Substitutions in an antibody Fv modelled against an XRE family regulator

The target is an XRE family transcriptional regulator from Candidatus Roizmanbacteria, possibly a single domain of it: MVGYKRLTDISGYIKLLFNVRENFFYEKLGNVILRLRENKKLTQEQLCFLCEINRSYLFKIERGLTNPSIKTLSKICKTLRIKICDLIKKI

The starting Fv, numbered sequentially along each chain: VH: DVQLQESGPSLVKPSQTLSLTCSVTGDSITNDAWSWIRKFPGNRLEYMGYVFTKGNIFYNPSLKSRISITRDTSKNQYYLDLNSVTTEDTATYYCANSLGEYWGQGTLVTVSA VL: DIVLTQSPATLSVTPGNSVSLSCRASQSIRDDLHWYQQKSHESPRLLIKFASELESGIPSRFSGSGSGTDFTLSINSVETEDFGMYFCQQVHKLPYTFGGGTKLEIK

Folding the sequences together gives this model.
């Protein structure tokens, strides 16, 4: 996984893997996470508890107001039982 | 420790552009969206808008034709431009992060001939 | 726009007593409501996030409750430093909006 050594956030990772396509990436990513969370009938508070992430951070992620780390996305994906690549495909 | 500080003129003439700077220290502005909020005489607060990435910027519809919020990540600053001001734009202007965890001290801007 | 109505407009209390401040939303905002304190000549200070989550560094005598349209900020055993303005803010739908405020003053 040599490419992953260069990345510190999801923005760089996406640009490397998917040739960044739109300025609305964070908003679209957040909407996908929101829909997946709601489909599993989880509140933001419940997801944050299961993922061990800050609720304010999840709120910002879902609204596209922050650059989520790959570590944080990995935690969310593990809890939602989805691969990161499948998360990105839904954008 | 995150700190925000507004700077700019305290007096602006009607029809001119109000321009303010928010300087952020203690964190990179790339990690959050950054807001402008103003407080009118009489304790009424108005959310003016925010800036994040180019694809995620919001302007309150009440101000949409007059407002611009931009950022400069190399200076760790973001800016408010409010065009064509009137005396009704007299307010204390605050910068804050998206969820209001951090606020600047506020700067009173008076619009007067 | 979502309207937040705060009541009462002014609340007089003797230090040591407890108070509750009301914020009512014009439509359901789930728990997307924040509470701020603003003292004279200061910027707003975030007290409560998401209706009930106490912000770090805020005394435990502050608490928040409610969901949907009706929200309450409670202050147990009011202290002299608690006097000032209190605002609610909804972050459910843009533009975010604030209530008109409740002034907490010494009785």

All structures here are computed, so every effect on binding is a prediction rather than a measurement.

The first step is heavy Asn56Ser/light Phe50Asp. Asn56 hydrogen-bonds to the backbone of target Gly64, and Phe50 lies against target Arg55, Ser56 and Phe59. Predicted engagement falls far below that of the starting design, which remains the incumbent. The variant cannot be placed reliably. Trading an aromatic surface for a charge could be costly, but the two substitutions cannot be separated.

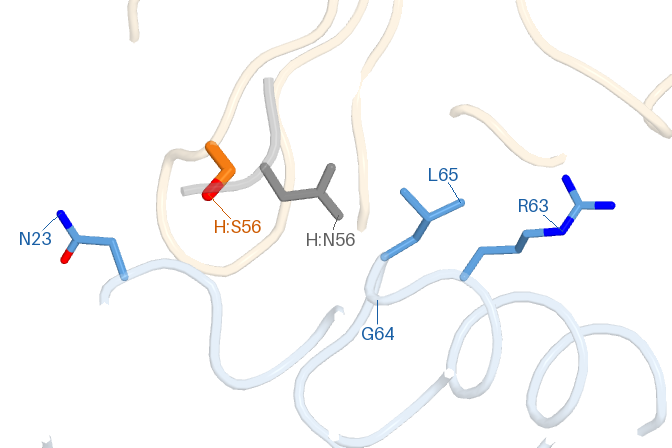
Heavy Asn56Ser overlaid on the earlier pose near target Arg63, Gly64 and Leu65, with the old side chain gray, the new orange and the target blue. Throughout, dashed lines are the polar contacts of just the one model drawn; the text goes by what most predictions agree on, which may be fewer bonds.

Next comes heavy Phe52Trp, in CDR-H2, where the phenylalanine touches target Tyr26 and the loop residues Gly64, Leu65 and Thr66. Engagement likely fades sharply. Tryptophan reaches the same four residues, so the contacts offer no explanation, though the larger ring may crowd the site.

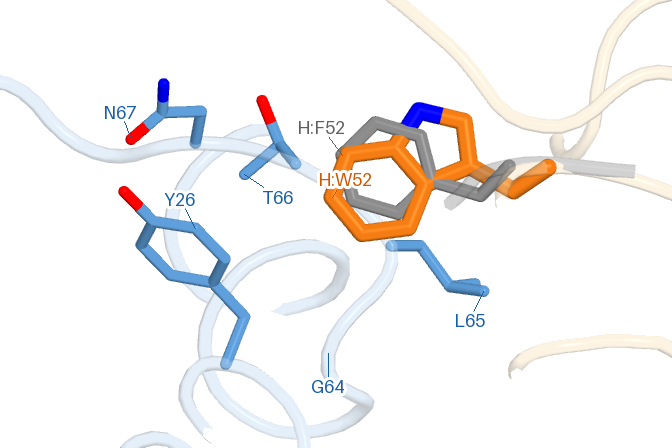
Heavy Phe52Trp beside target Tyr26 and Gly64 through Asn67.

Heavy Thr53Ile/light Phe50Trp enlarges one residue resting on target Tyr26 and another on Arg55, Ser56 and Phe59. The model suggests that this leaves affinity much lower than before. No dependable pose emerges, and added bulk at either site could be responsible.

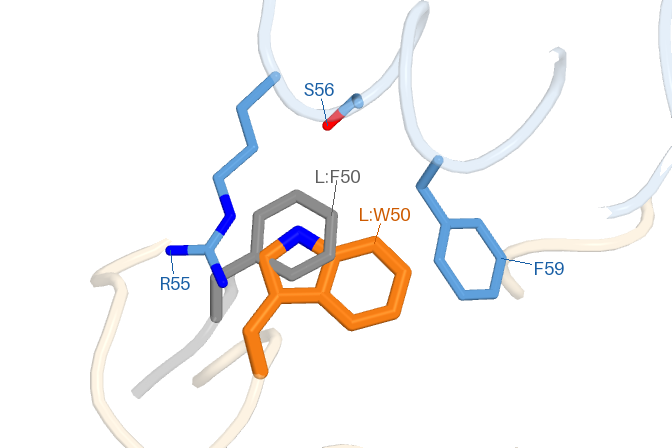
Light Phe50Trp with target Arg55, Ser56 and Phe59.

Heavy Tyr50Phe removes the hydroxyl from a ring that sits against target Leu65. The modelled variant is seemingly a weaker binder. The ring still meets Leu65 and heavy Thr53 gains contacts with target Thr66 and Asn67, but heavy Asp32 and Phe52 lose some packing. The hydroxyl may help position its neighbours.

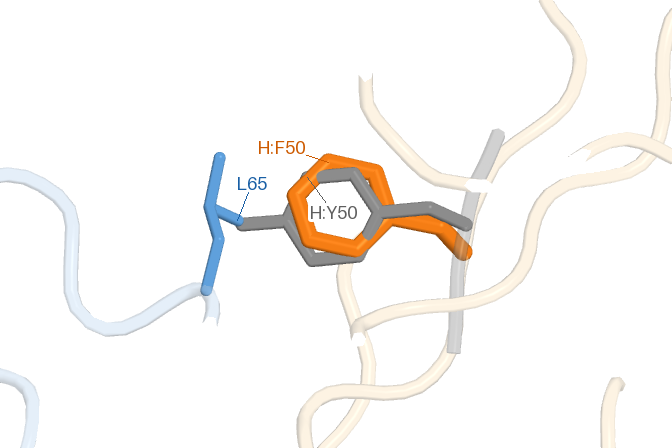
Heavy Tyr50Phe next to target Leu65.

Heavy Phe52Leu/Ser98Thr changes the ring between target Tyr26 and the Gly64–Thr66 loop, along with a CDR-H3 serine that only grazes target Lys60 and Leu65. Predicted engagement is reduced relative to the incumbent. Leu52 touches just Tyr26 and Leu65, while Thr98 settles against Leu65. This step alone cannot say which substitution hurts.

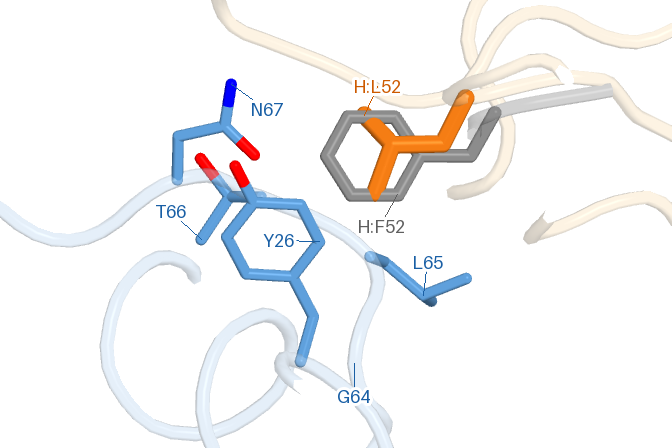
Heavy Phe52Leu with target Tyr26, Gly64, Leu65, Thr66 and Asn67.

Light Val91Asp alters a CDR-L3 residue that contacts target Phe59 and hydrogen-bonds through its backbone to Arg63. Engagement likely drops steeply. The model finds no convincing complex, probably because a carboxylate pays heavily for losing its water against a phenyl ring.

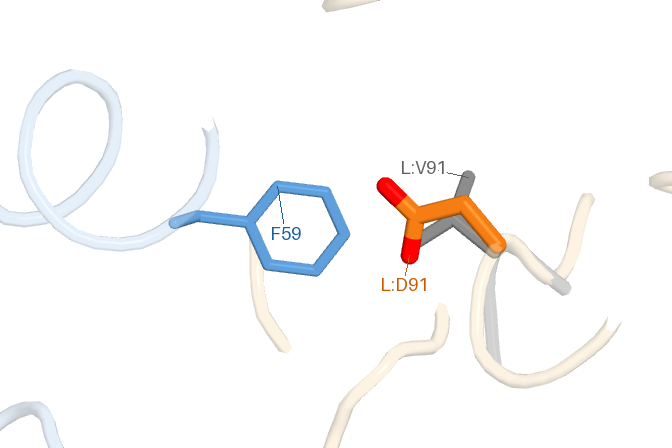
Light Val91Asp overlaid on the earlier pose beside target Phe59.

Heavy Phe52Leu now comes alone, again replacing the ring that touches target Tyr26 and Gly64 through Thr66. The model puts affinity higher than before, and this variant becomes the incumbent. Leucine holds Tyr26, Leu65 and Thr66. Heavy Asn56 leaves target Gly64 for Phe24 and the Phe25 backbone, and heavy Gly55 forms a backbone hydrogen bond with Phe24. A smaller side chain seems to let CDR-H2 settle, which fits the tryptophan result and implicates Ser98Thr in the earlier paired loss.

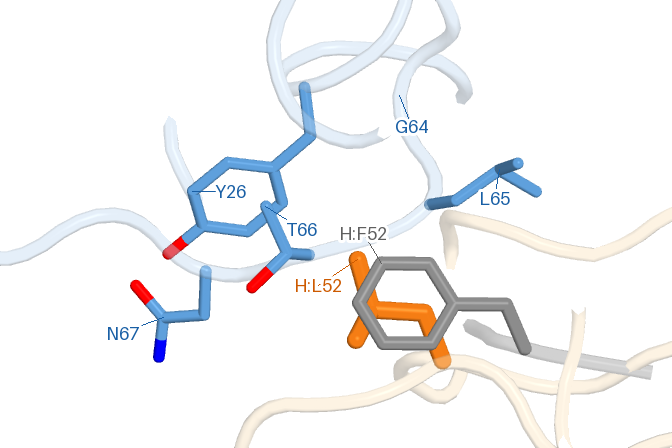
Heavy Phe52Leu among target Tyr26 and Gly64 through Asn67.

Light Asp32Trp replaces a CDR-L1 residue that forms a salt bridge with target Arg63. In the model, this appears to be a weaker binder. The indole lies against Phe59 and Arg63, but that packing apparently cannot repay the lost charge pair.

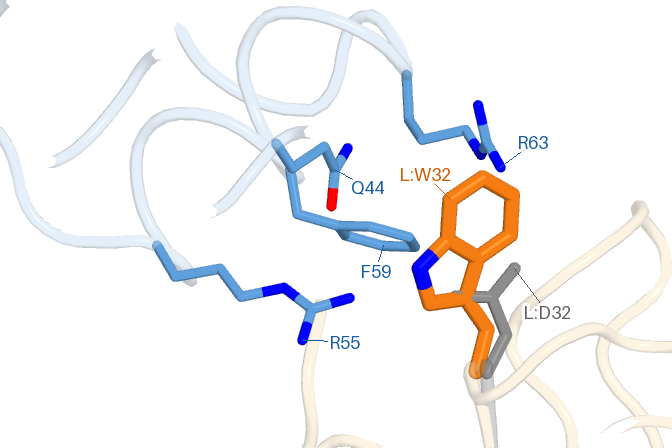
Light Asp32Trp near target Gln44, Arg55, Phe59 and Arg63.

Light Val91Ile adds a carbon to the residue touching target Phe59 and bonding through its backbone to Arg63. Computed engagement improves, and the substitution joins the incumbent. Both contacts persist, while heavy Asn31 picks up target Arg6 and light Arg30 loses a salt bridge to target Glu38. Given the aspartate result, fuller hydrophobic packing against Phe59 is the plausible reason.

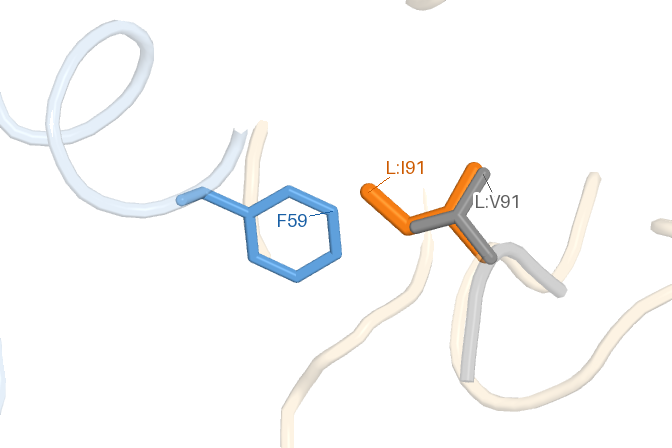
Light Val91Ile against target Phe59.

Heavy Tyr50Ser/light Lys49Arg changes the ring on target Leu65 and a framework lysine hydrogen-bonded to target Ser56. Engagement likely weakens greatly. The binding mode is left uncertain. Losing the ring could open a gap beside Leu65, although the arginine may contribute too.

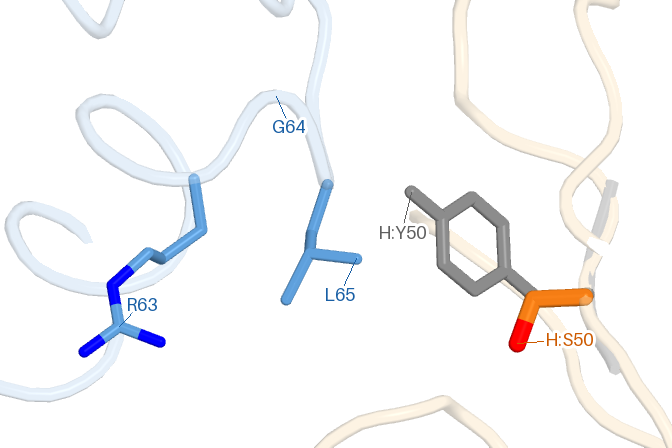
Heavy Tyr50Ser overlaid on the earlier pose near target Arg63, Gly64 and Leu65.

Light Asp32Glu/Leu94Arg lengthens the acid paired with target Arg63 and replaces a CDR-L3 leucine that has no consistent target contact. The model suggests higher affinity, and both substitutions pass into the incumbent. Glu32 keeps the salt bridge and also reaches Phe59, while Arg94 pairs with target Glu27. Heavy Asn56 gains a hydrogen bond to the Glu27 backbone, and heavy Leu99 gains packing against target Ser56. Better charge matching is a reasonable explanation, but neither substitution can be credited alone.

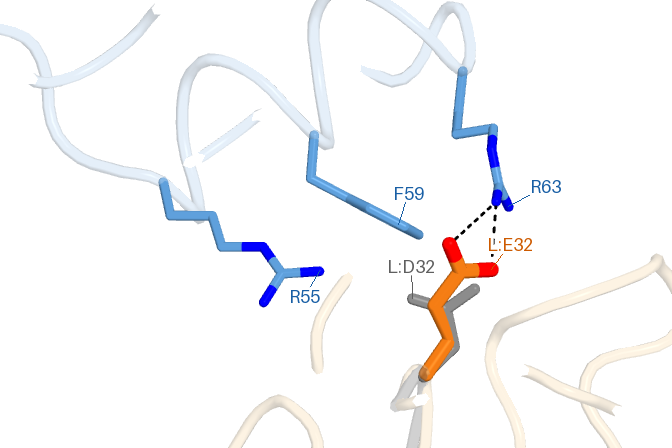
Light Asp32Glu with target Arg55, Phe59 and Arg63.

Heavy Asp32Ala truncates a CDR-H1 residue that lies against target Lys60 and forms a salt bridge with it. The modelled variant looks like a far weaker binder. Alanine merely brushes Leu65, and nearby contacts shift, with heavy Leu52 slipping from target Tyr26 and Thr66 to Glu27. The charge pair probably anchors this part of the heavy chain.

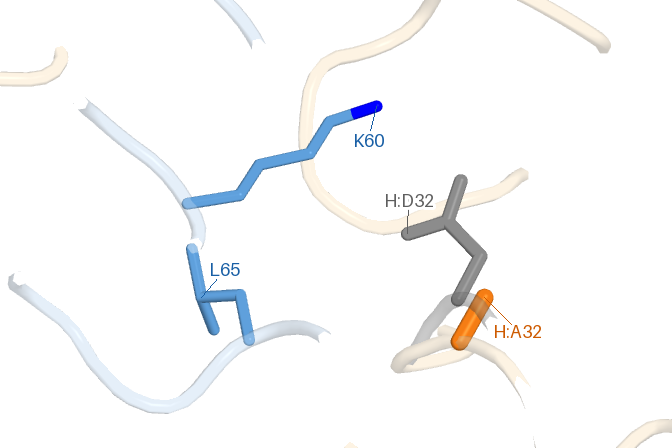
Heavy Asp32Ala near target Lys60 and Leu65.

Light Lys49Thr shortens the framework residue hydrogen-bonded to target Ser56. Predicted engagement is comparable to the incumbent's, and the lysine stays. Threonine makes no lasting target contact, so that hydrogen bond seems to be worth little.

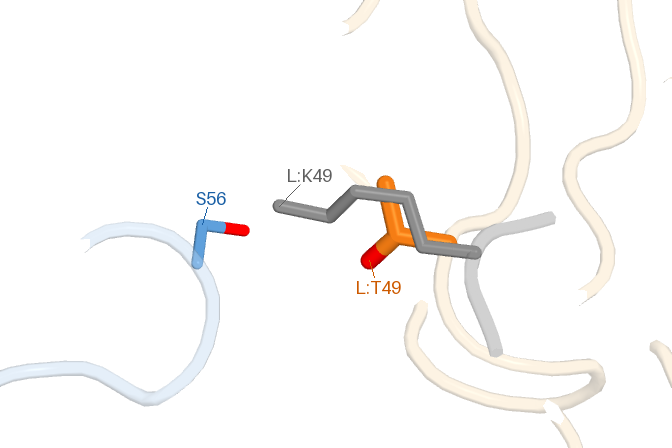
Light Lys49Thr beside target Ser56.

Heavy Leu99Ala trims the CDR-H3 side chain that nestles among target Ser56, Phe59 and Lys60. Engagement likely falls a long way. No trustworthy pose remains, presumably because a methyl group cannot fill the space on this helix face.

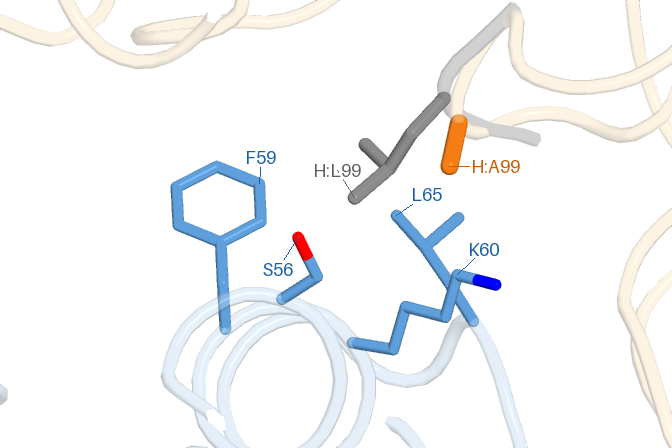
Heavy Leu99Ala overlaid on the earlier pose with target Ser56, Phe59, Lys60 and Leu65.

Heavy Asn56Phe/light Phe50Glu changes two well-connected residues. Asn56 by now touches target Phe24 and Tyr26 and hydrogen-bonds to the backbone of Phe25 through Glu27, while Phe50 covers Arg55, Ser56 and Phe59. The model leaves affinity far lower than before. Heavy Phe56 meets target Lys15, Phe25 and Tyr26 but cannot make those hydrogen bonds, and the heavy Gly55 bond to Phe24 disappears. Light Glu50 pairs with Arg55 and still touches Phe59. The lost hydrogen bonds, the lost light-chain ring or both may outweigh these gains.

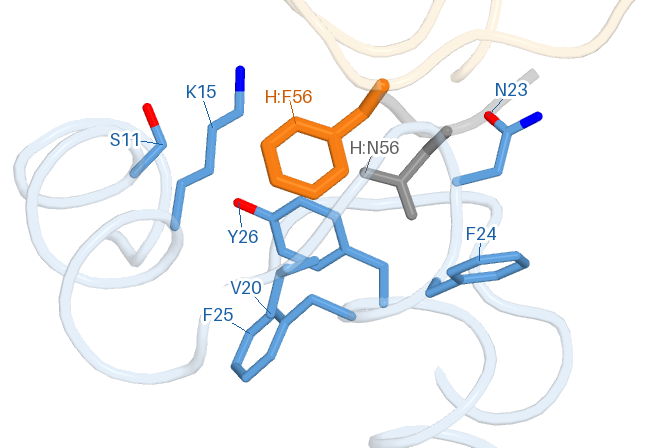
Heavy Asn56Phe near target Lys15, Phe24, Phe25 and Tyr26.

The best design therefore carries heavy Phe52Leu and light Asp32Glu/Val91Ile/Leu94Arg. It has a confidently modelled interface and is predicted to bind far better than the start: VH: DVQLQESGPSLVKPSQTLSLTCSVTGDSITNDAWSWIRKFPGNRLEYMGYVLTKGNIFYNPSLKSRISITRDTSKNQYYLDLNSVTTEDTATYYCANSLGEYWGQGTLVTVSA VL: DIVLTQSPATLSVTPGNSVSLSCRASQSIRDELHWYQQKSHESPRLLIKFASELESGIPSRFSGSGSGTDFTLSINSVETEDFGMYFCQQIHKRPYTFGGGTKLEIK

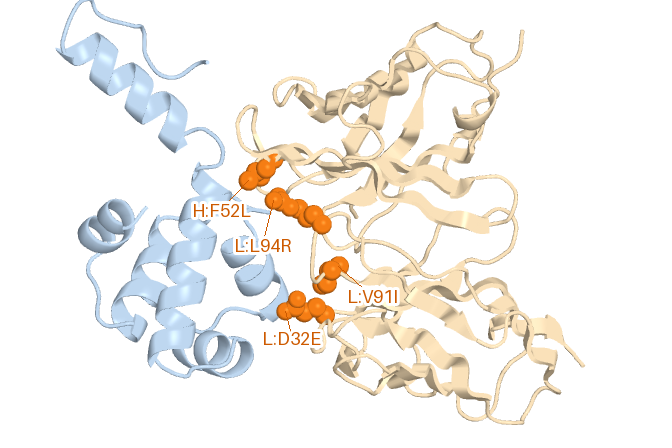
The final complex, with the target pale blue, the binder pale orange and side chains that differ from the start as orange spheres.

For this target, the predictions favor closely fitted nonpolar side chains around Phe59 and Leu65. That means leucine at heavy 99 and isoleucine at light 91 against Phe59, with tyrosine at heavy 50 and leucine at heavy 52 against Leu65. Phenylalanine at light 50 and asparagine at heavy 56, which bonds to the target backbone, look worth keeping, though each was changed only alongside another residue.

Around that core, the models favor complementary charges: aspartate at heavy 32 for target Lys60, an acid at light 32 for Arg63 and, less certainly, arginine at light 94 for Glu27. Light 49 tolerates threonine. The predictions argue against alanine at heavy 32 or 99, an acid at light 91, tryptophan at heavy 52 or light 32, and even the modest changes of heavy Tyr50Phe and, alongside Leu52, Ser98Thr.